The target was a phage-associated Cro-like protein from Lactobacillales.

Target sequence: MPNGTRISLRAARINANMTQDEAAKELSKYFGMKISRQRVMKYEENPQQTPPGFGQGFSTIYSIPIEVINFGREST

Starting minibinder sequence: SPAANLTMEELASFDFAKVSSEEAKEIILESARNIVREAREKGAEEGGEAGAEKGAQKAKDKVIDVAMSAPPLSMEDKKEMMKLIEALQ

All structures and changes in binding described here were predicted by computation, and none was measured.

The first trial mutated Lys83 to His in helix 4 of the binder, where the lysine lay against target Met33. Predicted binding was improved. The histidine stayed against Met33 and added a hydrogen bond to the backbone of target Phe31, while binder Met75 also came into contact with Phe31. The ring probably helped by combining a packing surface with a well-placed polar group. This variant became the parent, the design on which further mutations were made.

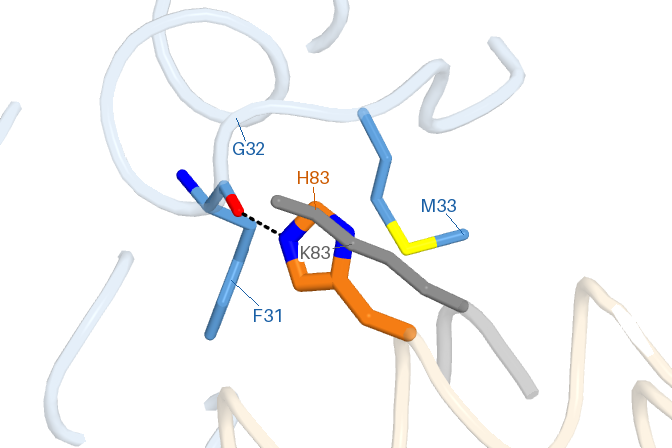
Lys83 to His beside target Phe31, Gly32 and Met33, with the old side chain in gray, the new one in orange and target residues in blue. Here and below, any dashes link polar atoms that lie close in one sampled model; only those that persist from model to model count as bonds in the text.

Trial 2 changed Lys62 to Glu at a helix 3 position with no persistent target contact. The variant scored below the parent and was dropped. The glutamate did not engage the target either, but binder Met75 lost its contact with target Phe31, so the charge reversal may have acted indirectly.

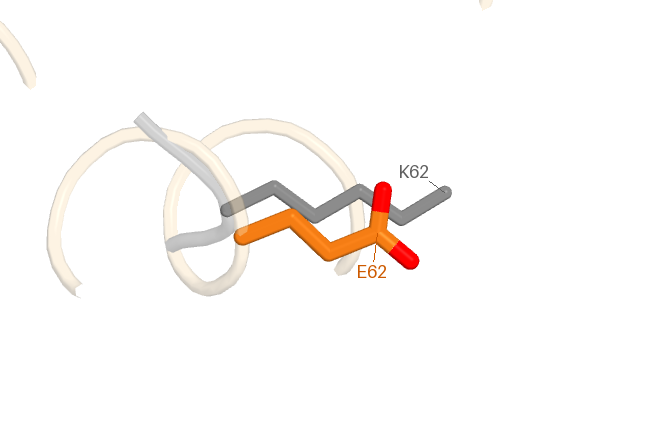
Lys62 to Glu, with no target residue near enough to draw.

In trial 3, the mutation was Asp65 to Trp in helix 3. The aspartate formed salt bridges with target Arg39 and Lys42, hydrogen-bonded to target Tyr43 and rested against target Pro51. Predicted affinity was far lower, and the binder could not be placed reliably on the target. A bulky, neutral indole presumably could not replace a small carboxylate among these charged and polar partners.

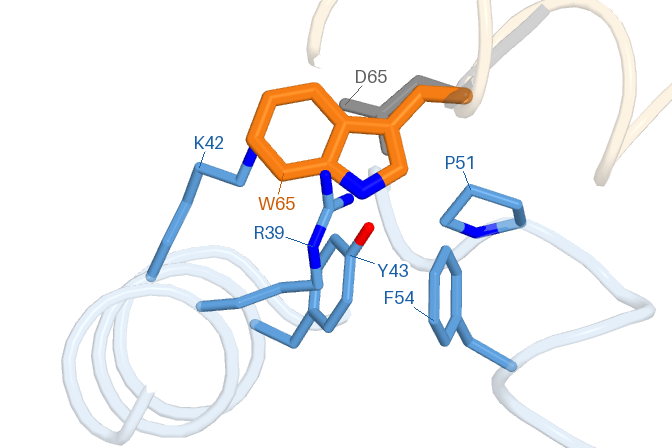
Asp65 to Trp, overlaid on the parent's pose, with target Arg39, Lys42, Tyr43 and Pro51.

Trial 4 tested Ser69 to Val, a turn further along helix 3, where the serine only grazed target Pro51 and Pro52. This was a much poorer predicted binder, with no dependable model of the complex. The serine's marginal contacts did not explain so large a loss, although a branched side chain might have crowded the prolines.

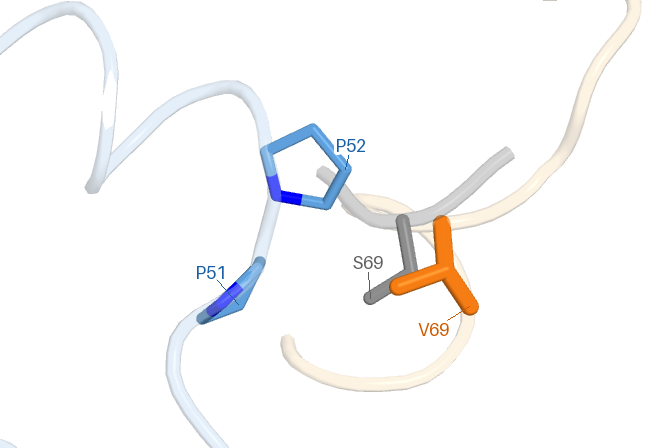
Ser69 to Val next to target Pro51 and Pro52.

Glu86 to Ile, in trial 5, replaced a helix 4 residue that leaned on target Met33. Predicted binding was sharply reduced, and the binder's position became uncertain. Isoleucine is ordinarily a reasonable partner for methionine, so the glutamate may have contributed through its charge or flexibility as well as through packing.

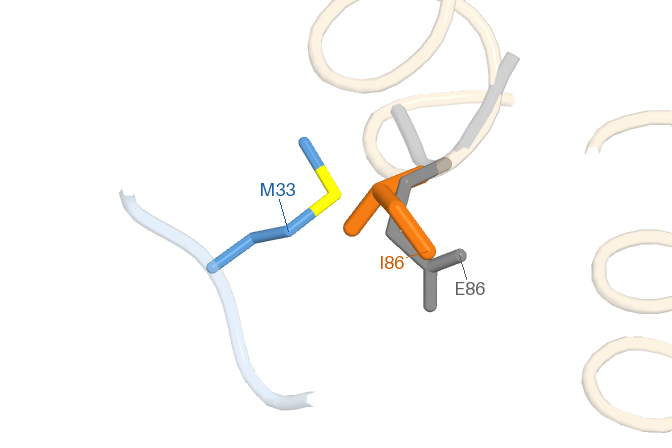
Glu86 to Ile beside target Met33.

Trial 6 introduced Met75 to Asp in helix 4. The methionine stretched across target Tyr30, Phe31, Gly53 and Gln56. The variant scored far below the parent and gave no credible bound arrangement. A short, charged side chain probably could neither span this partly aromatic surface nor repay the cost of shedding its water.

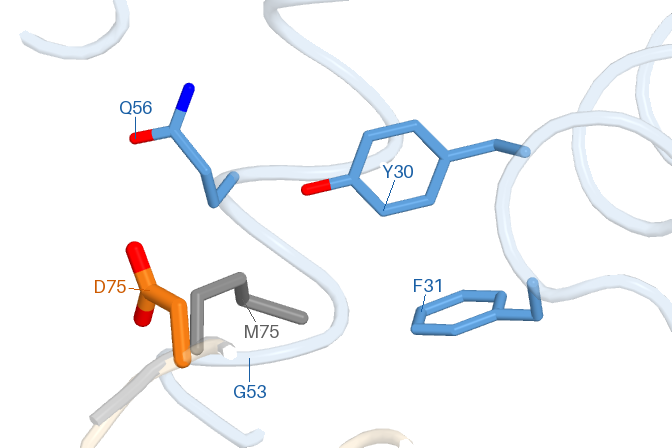
Met75 to Asp among target Tyr30, Phe31, Gly53 and Gln56.

The mutation in trial 7 was Ile64 to Trp, at a helix 3 position in contact with target Phe54. Predicted affinity was much lower, and no well-defined complex emerged. Both residues are hydrophobic, which suggested that the indole was too large for the space beside Phe54.

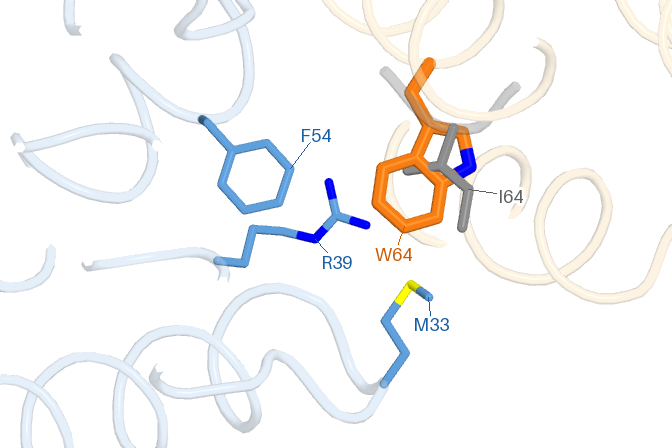
Ile64 to Trp with target Met33, Arg39 and Phe54.

Trial 8 changed His83 to Asp, replacing the ring that touched target Met33 and hydrogen-bonded to the backbone of target Phe31. The result was a far poorer predicted binder whose placement was unresolved. Aspartate offers little surface to a methionine and, if the histidine had been donating to a backbone carbonyl, could not have taken over that bond.

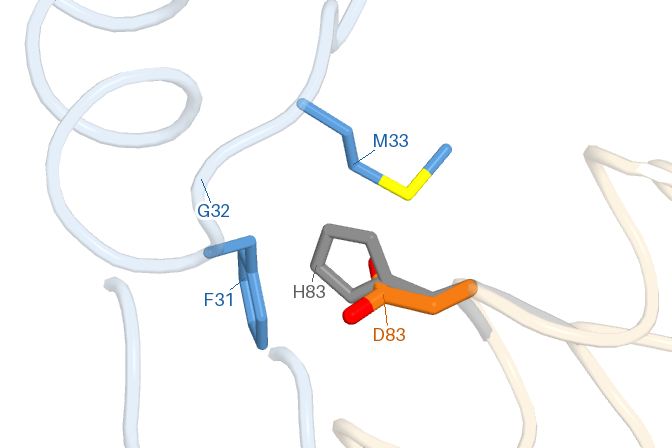
His83 to Asp, superimposed on the parent's pose, near target Phe31, Gly32 and Met33.

Trial 9 combined Asp61 to Ala and Asp65 to Leu in helix 3 with Lys79 to Leu and Glu86 to Asp in helix 4. Both original aspartates formed salt bridges with target Arg39, and Asp65 also engaged target Lys42, Tyr43 and Pro51. Lys79 lay along target Tyr30 and Phe31, hydrogen-bonding to the Tyr30 backbone, and Glu86 met target Met33. Predicted binding was greatly reduced. The binder adopted a different pose, with Ala61 against target Phe31, Gly53 and Phe54, and Leu65 against target Met33 and Ile35. Its Leu79 had no lasting contact, and its Asp86 just brushed target Pro52. Losing the salt bridges may have freed helix 3 to settle on a more hydrophobic patch, although the individual effects could not be separated.

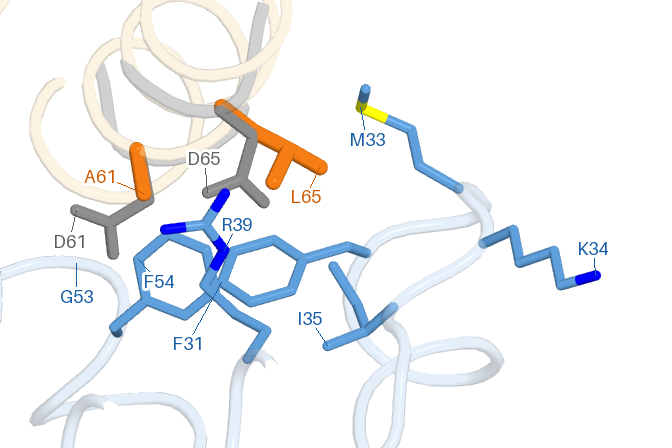
Asp65 to Leu and Asp61 to Ala, with the parent laid onto the variant's pose, near target Phe31, Met33, Ile35, Arg39 and Phe54.

Trial 10 comprised Ile64 to Leu, Asp65 to Ala, Lys78 to Arg and Lys79 to Tyr. On the target, the original residues contacted, respectively, Phe54, the polar patch around Arg39, Gly53, and the Tyr30 and Phe31 pair. The variant scored far below the parent, and its contacts could not be assigned with confidence. Removal of the binder's Asp65 carboxylate was a plausible contributor, but was not isolated here.

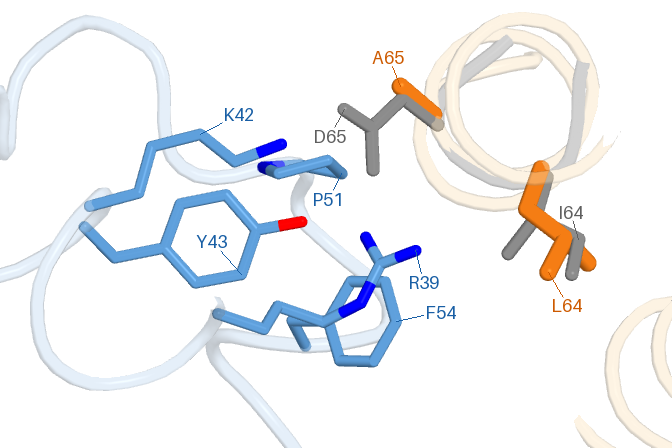
Asp65 to Ala and Ile64 to Leu, overlaid on the parent's pose, with target Arg39, Lys42, Tyr43 and Phe54.

Met68 to Lys, Met75 to Ile, Lys79 to Tyr and Glu86 to Ile were made together in trial 11. Met68, in helix 3, nestled among target Phe31, Pro51, Gly53 and Phe54 and shared a backbone hydrogen bond with Gly53. The three helix 4 residues between them covered target Tyr30, Phe31, Met33, Gly53 and Gln56. Predicted affinity was far lower, with no trustworthy pose. A charge in the hydrophobic site of Met68 was probably costly, though Glu86 to Ile had already caused a large loss alone.

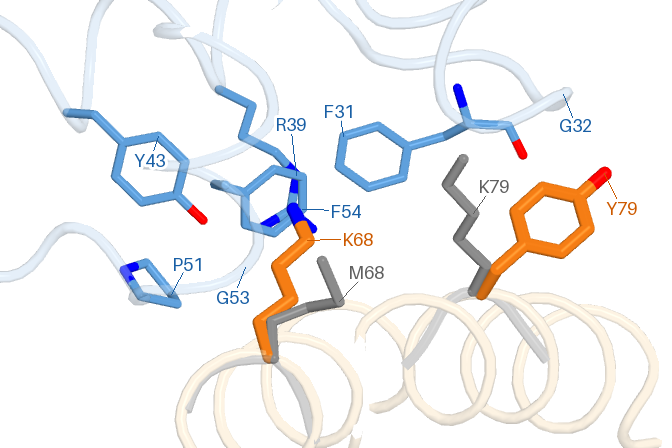
Met68 to Lys and Lys79 to Tyr, placed on the parent's pose, with target Phe31, Gly32, Pro51, Gly53 and Phe54.

Trial 12 made the single mutation Met68 to Ala, at the site lined by target Phe31, Pro51, Gly53 and Phe54. Predicted binding was severely reduced, and the complex was poorly defined. Since alanine can in principle make the same backbone hydrogen bond, the loss pointed to the methionine side chain and the space it filled.

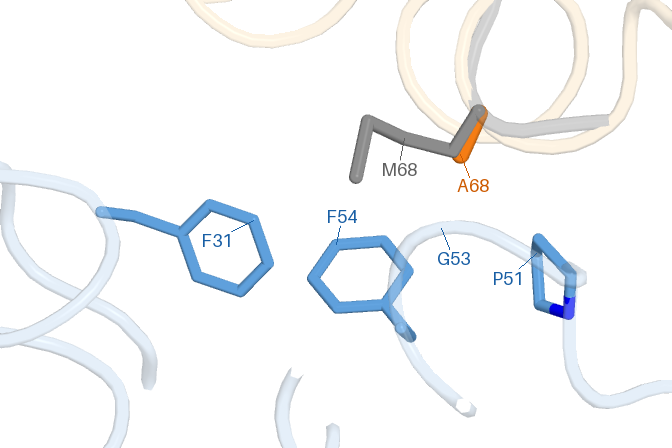
Met68 to Ala, overlaid on the parent's pose, among target Phe31, Pro51, Gly53 and Phe54.

In trial 13, Lys79 to Tyr was tested alone, replacing the lysine that ran along target Tyr30 and Phe31 and bonded to the Tyr30 backbone. The variant was a much poorer predicted binder and could not be positioned reliably. A large, rigid ring may have fitted badly against the target's own aromatic residues. The parent still carried only Lys83 to His.

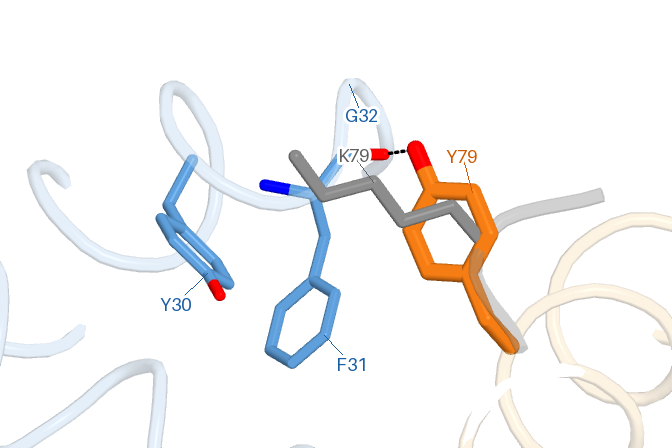
Lys79 to Tyr beside target Tyr30, Phe31 and Gly32.

Trial 14 introduced Ala24 to Ser in helix 2, where the alanine had no regular contact with the target. The variant scored above the parent and replaced it. The serine also stayed clear of the target, so the contacts offered no explanation for the gain.

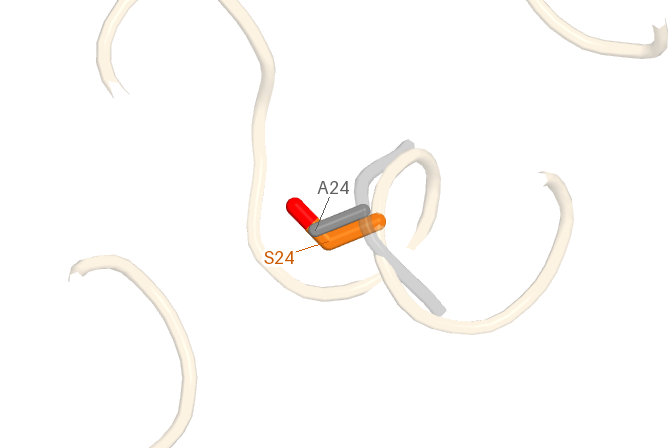
Ala24 to Ser, with no target residue close enough to show.

Trial 15 changed Lys79 to Ile, at the position that packed against target Tyr30 and Phe31 and hydrogen-bonded to the Tyr30 backbone. Predicted affinity was higher, and the mutation was carried forward. The isoleucine touched only Phe31, so the hydrogen bond appeared dispensable. A compact aliphatic group probably suited that ring better than a flexible, charged lysine, without the bulk of tyrosine.

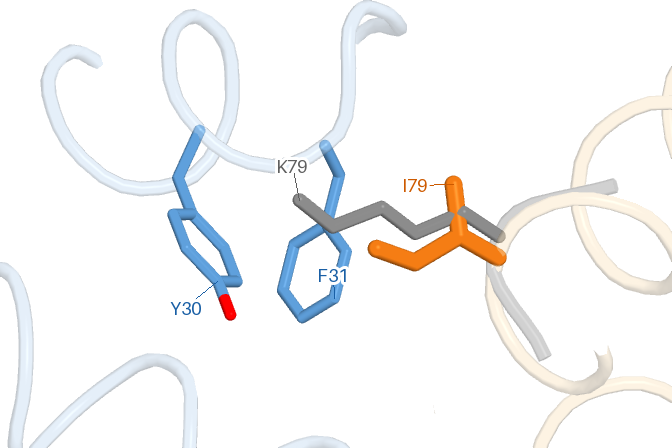
Lys79 to Ile next to target Tyr30 and Phe31.

Pro72 to Asn, in trial 16, altered a residue in the loop between helices 3 and 4 that had no sustained target contact. Predicted binding was reduced, and the proline was kept. The asparagine did not engage the target either. Proline's rigidity may have helped to hold the two interface helices in position.

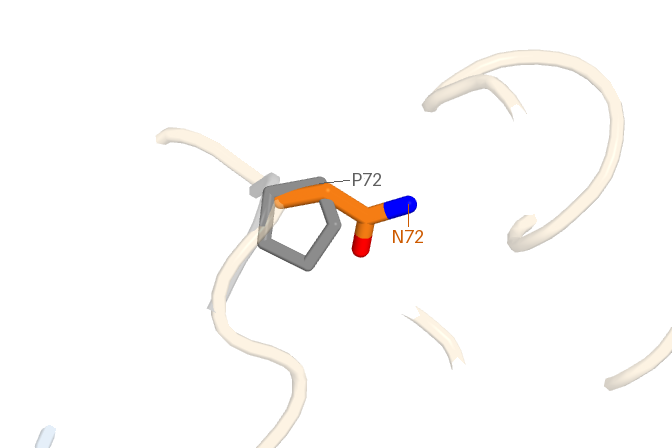
Pro72 to Asn, with no target residue within drawing range.

Trial 17 brought together Asp61 to Gly, Ser69 to Phe, Met75 to Tyr and Glu86 to Asp. In the parent, Asp61 held target Arg39 through a salt bridge and a backbone hydrogen bond, and Ser69 skimmed target Pro51 and Pro52. Met75 covered target Tyr30, Phe31, Gly53 and Gln56, while Glu86 touched target Met33. The variant scored far below the parent and yielded no convincing complex. The lost charge, a glycine within a helix or crowding by the new rings could each have contributed.

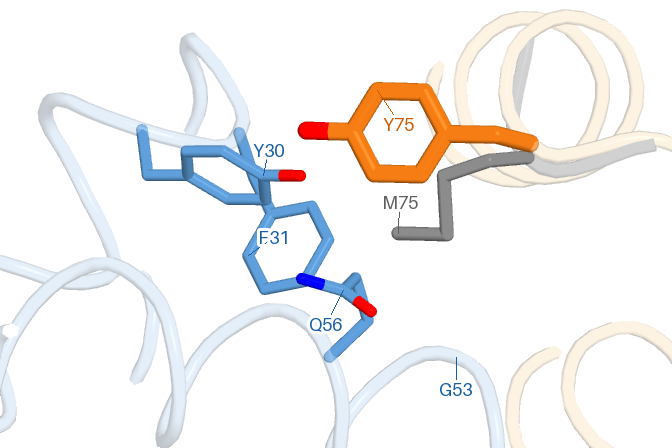
Met75 to Tyr, superimposed on the parent's pose, with target Tyr30, Phe31, Gly53 and Gln56.

Trial 18 consisted of Ser21 to Lys in helix 2 and Ile79 to Met, His83 to Lys and Leu84 to Lys in helix 4. Ser21 and Leu84 lay outside the interface. Ile79 touched target Phe31, and His83 bonded to that residue's backbone while resting on target Gly32 and Met33. Predicted affinity was much lower. Binder Met79 reached both Tyr30 and Phe31 of the target, Lys83 kept the packing but lost the hydrogen bond, and the other new lysines made no steady contact. The loss of that bond was a possible cause, consistent with the first trial, as was the added positive charge, but neither was isolated.

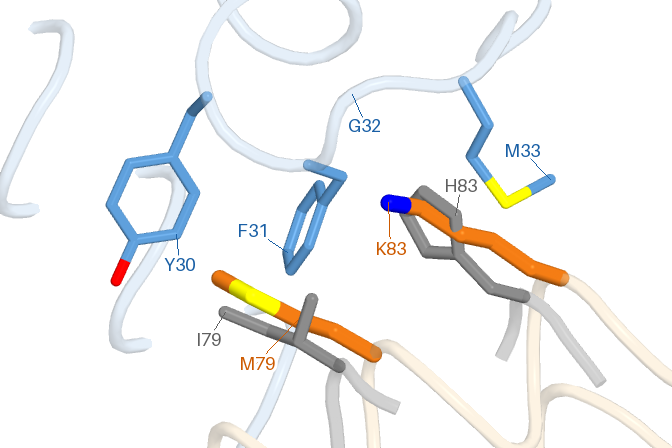
His83 to Lys and Ile79 to Met alongside target Tyr30, Phe31, Gly32 and Met33.

Trial 19 combined Phe14 to Tyr in a loop, Glu41 to Lys in helix 2, Lys62 to Glu in helix 3 and Leu84 to Lys in helix 4. None of the original residues consistently touched the target. The variant was a better predicted binder, and all four mutations were retained. The new residues also remained outside the interface, leaving the gain unexplained by contacts. Lys62 to Glu had been unfavorable alone in an earlier parent, so its cost was either outweighed or dependent on the surrounding sequence.

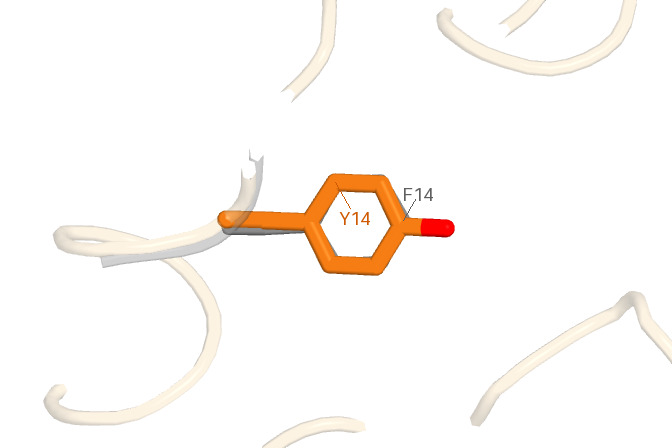
Phe14 to Tyr, with no target residue near enough to appear.

The trial 19 variant was the best design overall and a far better predicted binder than the starting design, with a confidently modelled interface. It carried Phe14 to Tyr, Ala24 to Ser, Glu41 to Lys, Lys62 to Glu, Lys79 to Ile, Lys83 to His and Leu84 to Lys.

Final sequence: SPAANLTMEELASYDFAKVSSEESKEIILESARNIVREARKKGAEEGGEAGAEKGAQKAKDEVIDVAMSAPPLSMEDKIEMMHKIEALQ

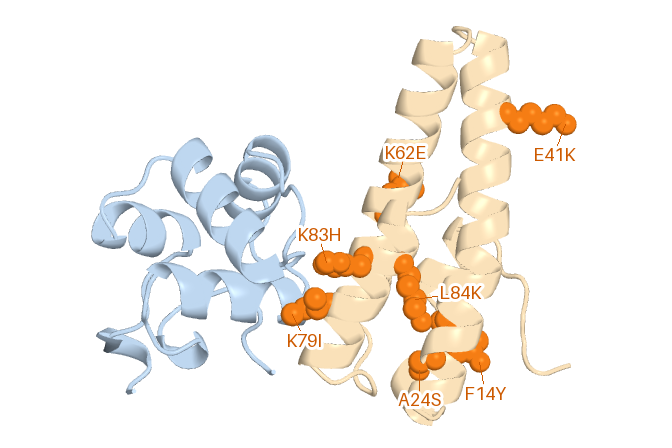
The final complex, with the target in pale blue, the binder in pale orange and side chains that differ from the starting design as orange spheres.

Taken together, the predictions favored a binder that used helices 3 and 4 to cover the target's hydrophobic surface around Phe31, Met33, Gly53 and Phe54 with nonaromatic side chains. These were Ile64, Met68, Met75 and Ile79, along with Met82, which was never varied. Beside this core, they favored aspartate at binder position 65, facing target Arg39, Lys42 and Tyr43. Binder Asp61 also paired with target Arg39, and binder Lys78 lay against target Gly53, although neither was tested alone. Elsewhere on the binder, the preferred residues were histidine at 83, bonded to the target's Phe31 backbone, glutamate at 86, a small serine at 69 and proline at 72. The changes to avoid, by these predictions, were large aromatic rings at 64, 65 or 79, aspartate at 75 or 83, branched hydrophobic residues at 69 or 86, and truncation of Met68.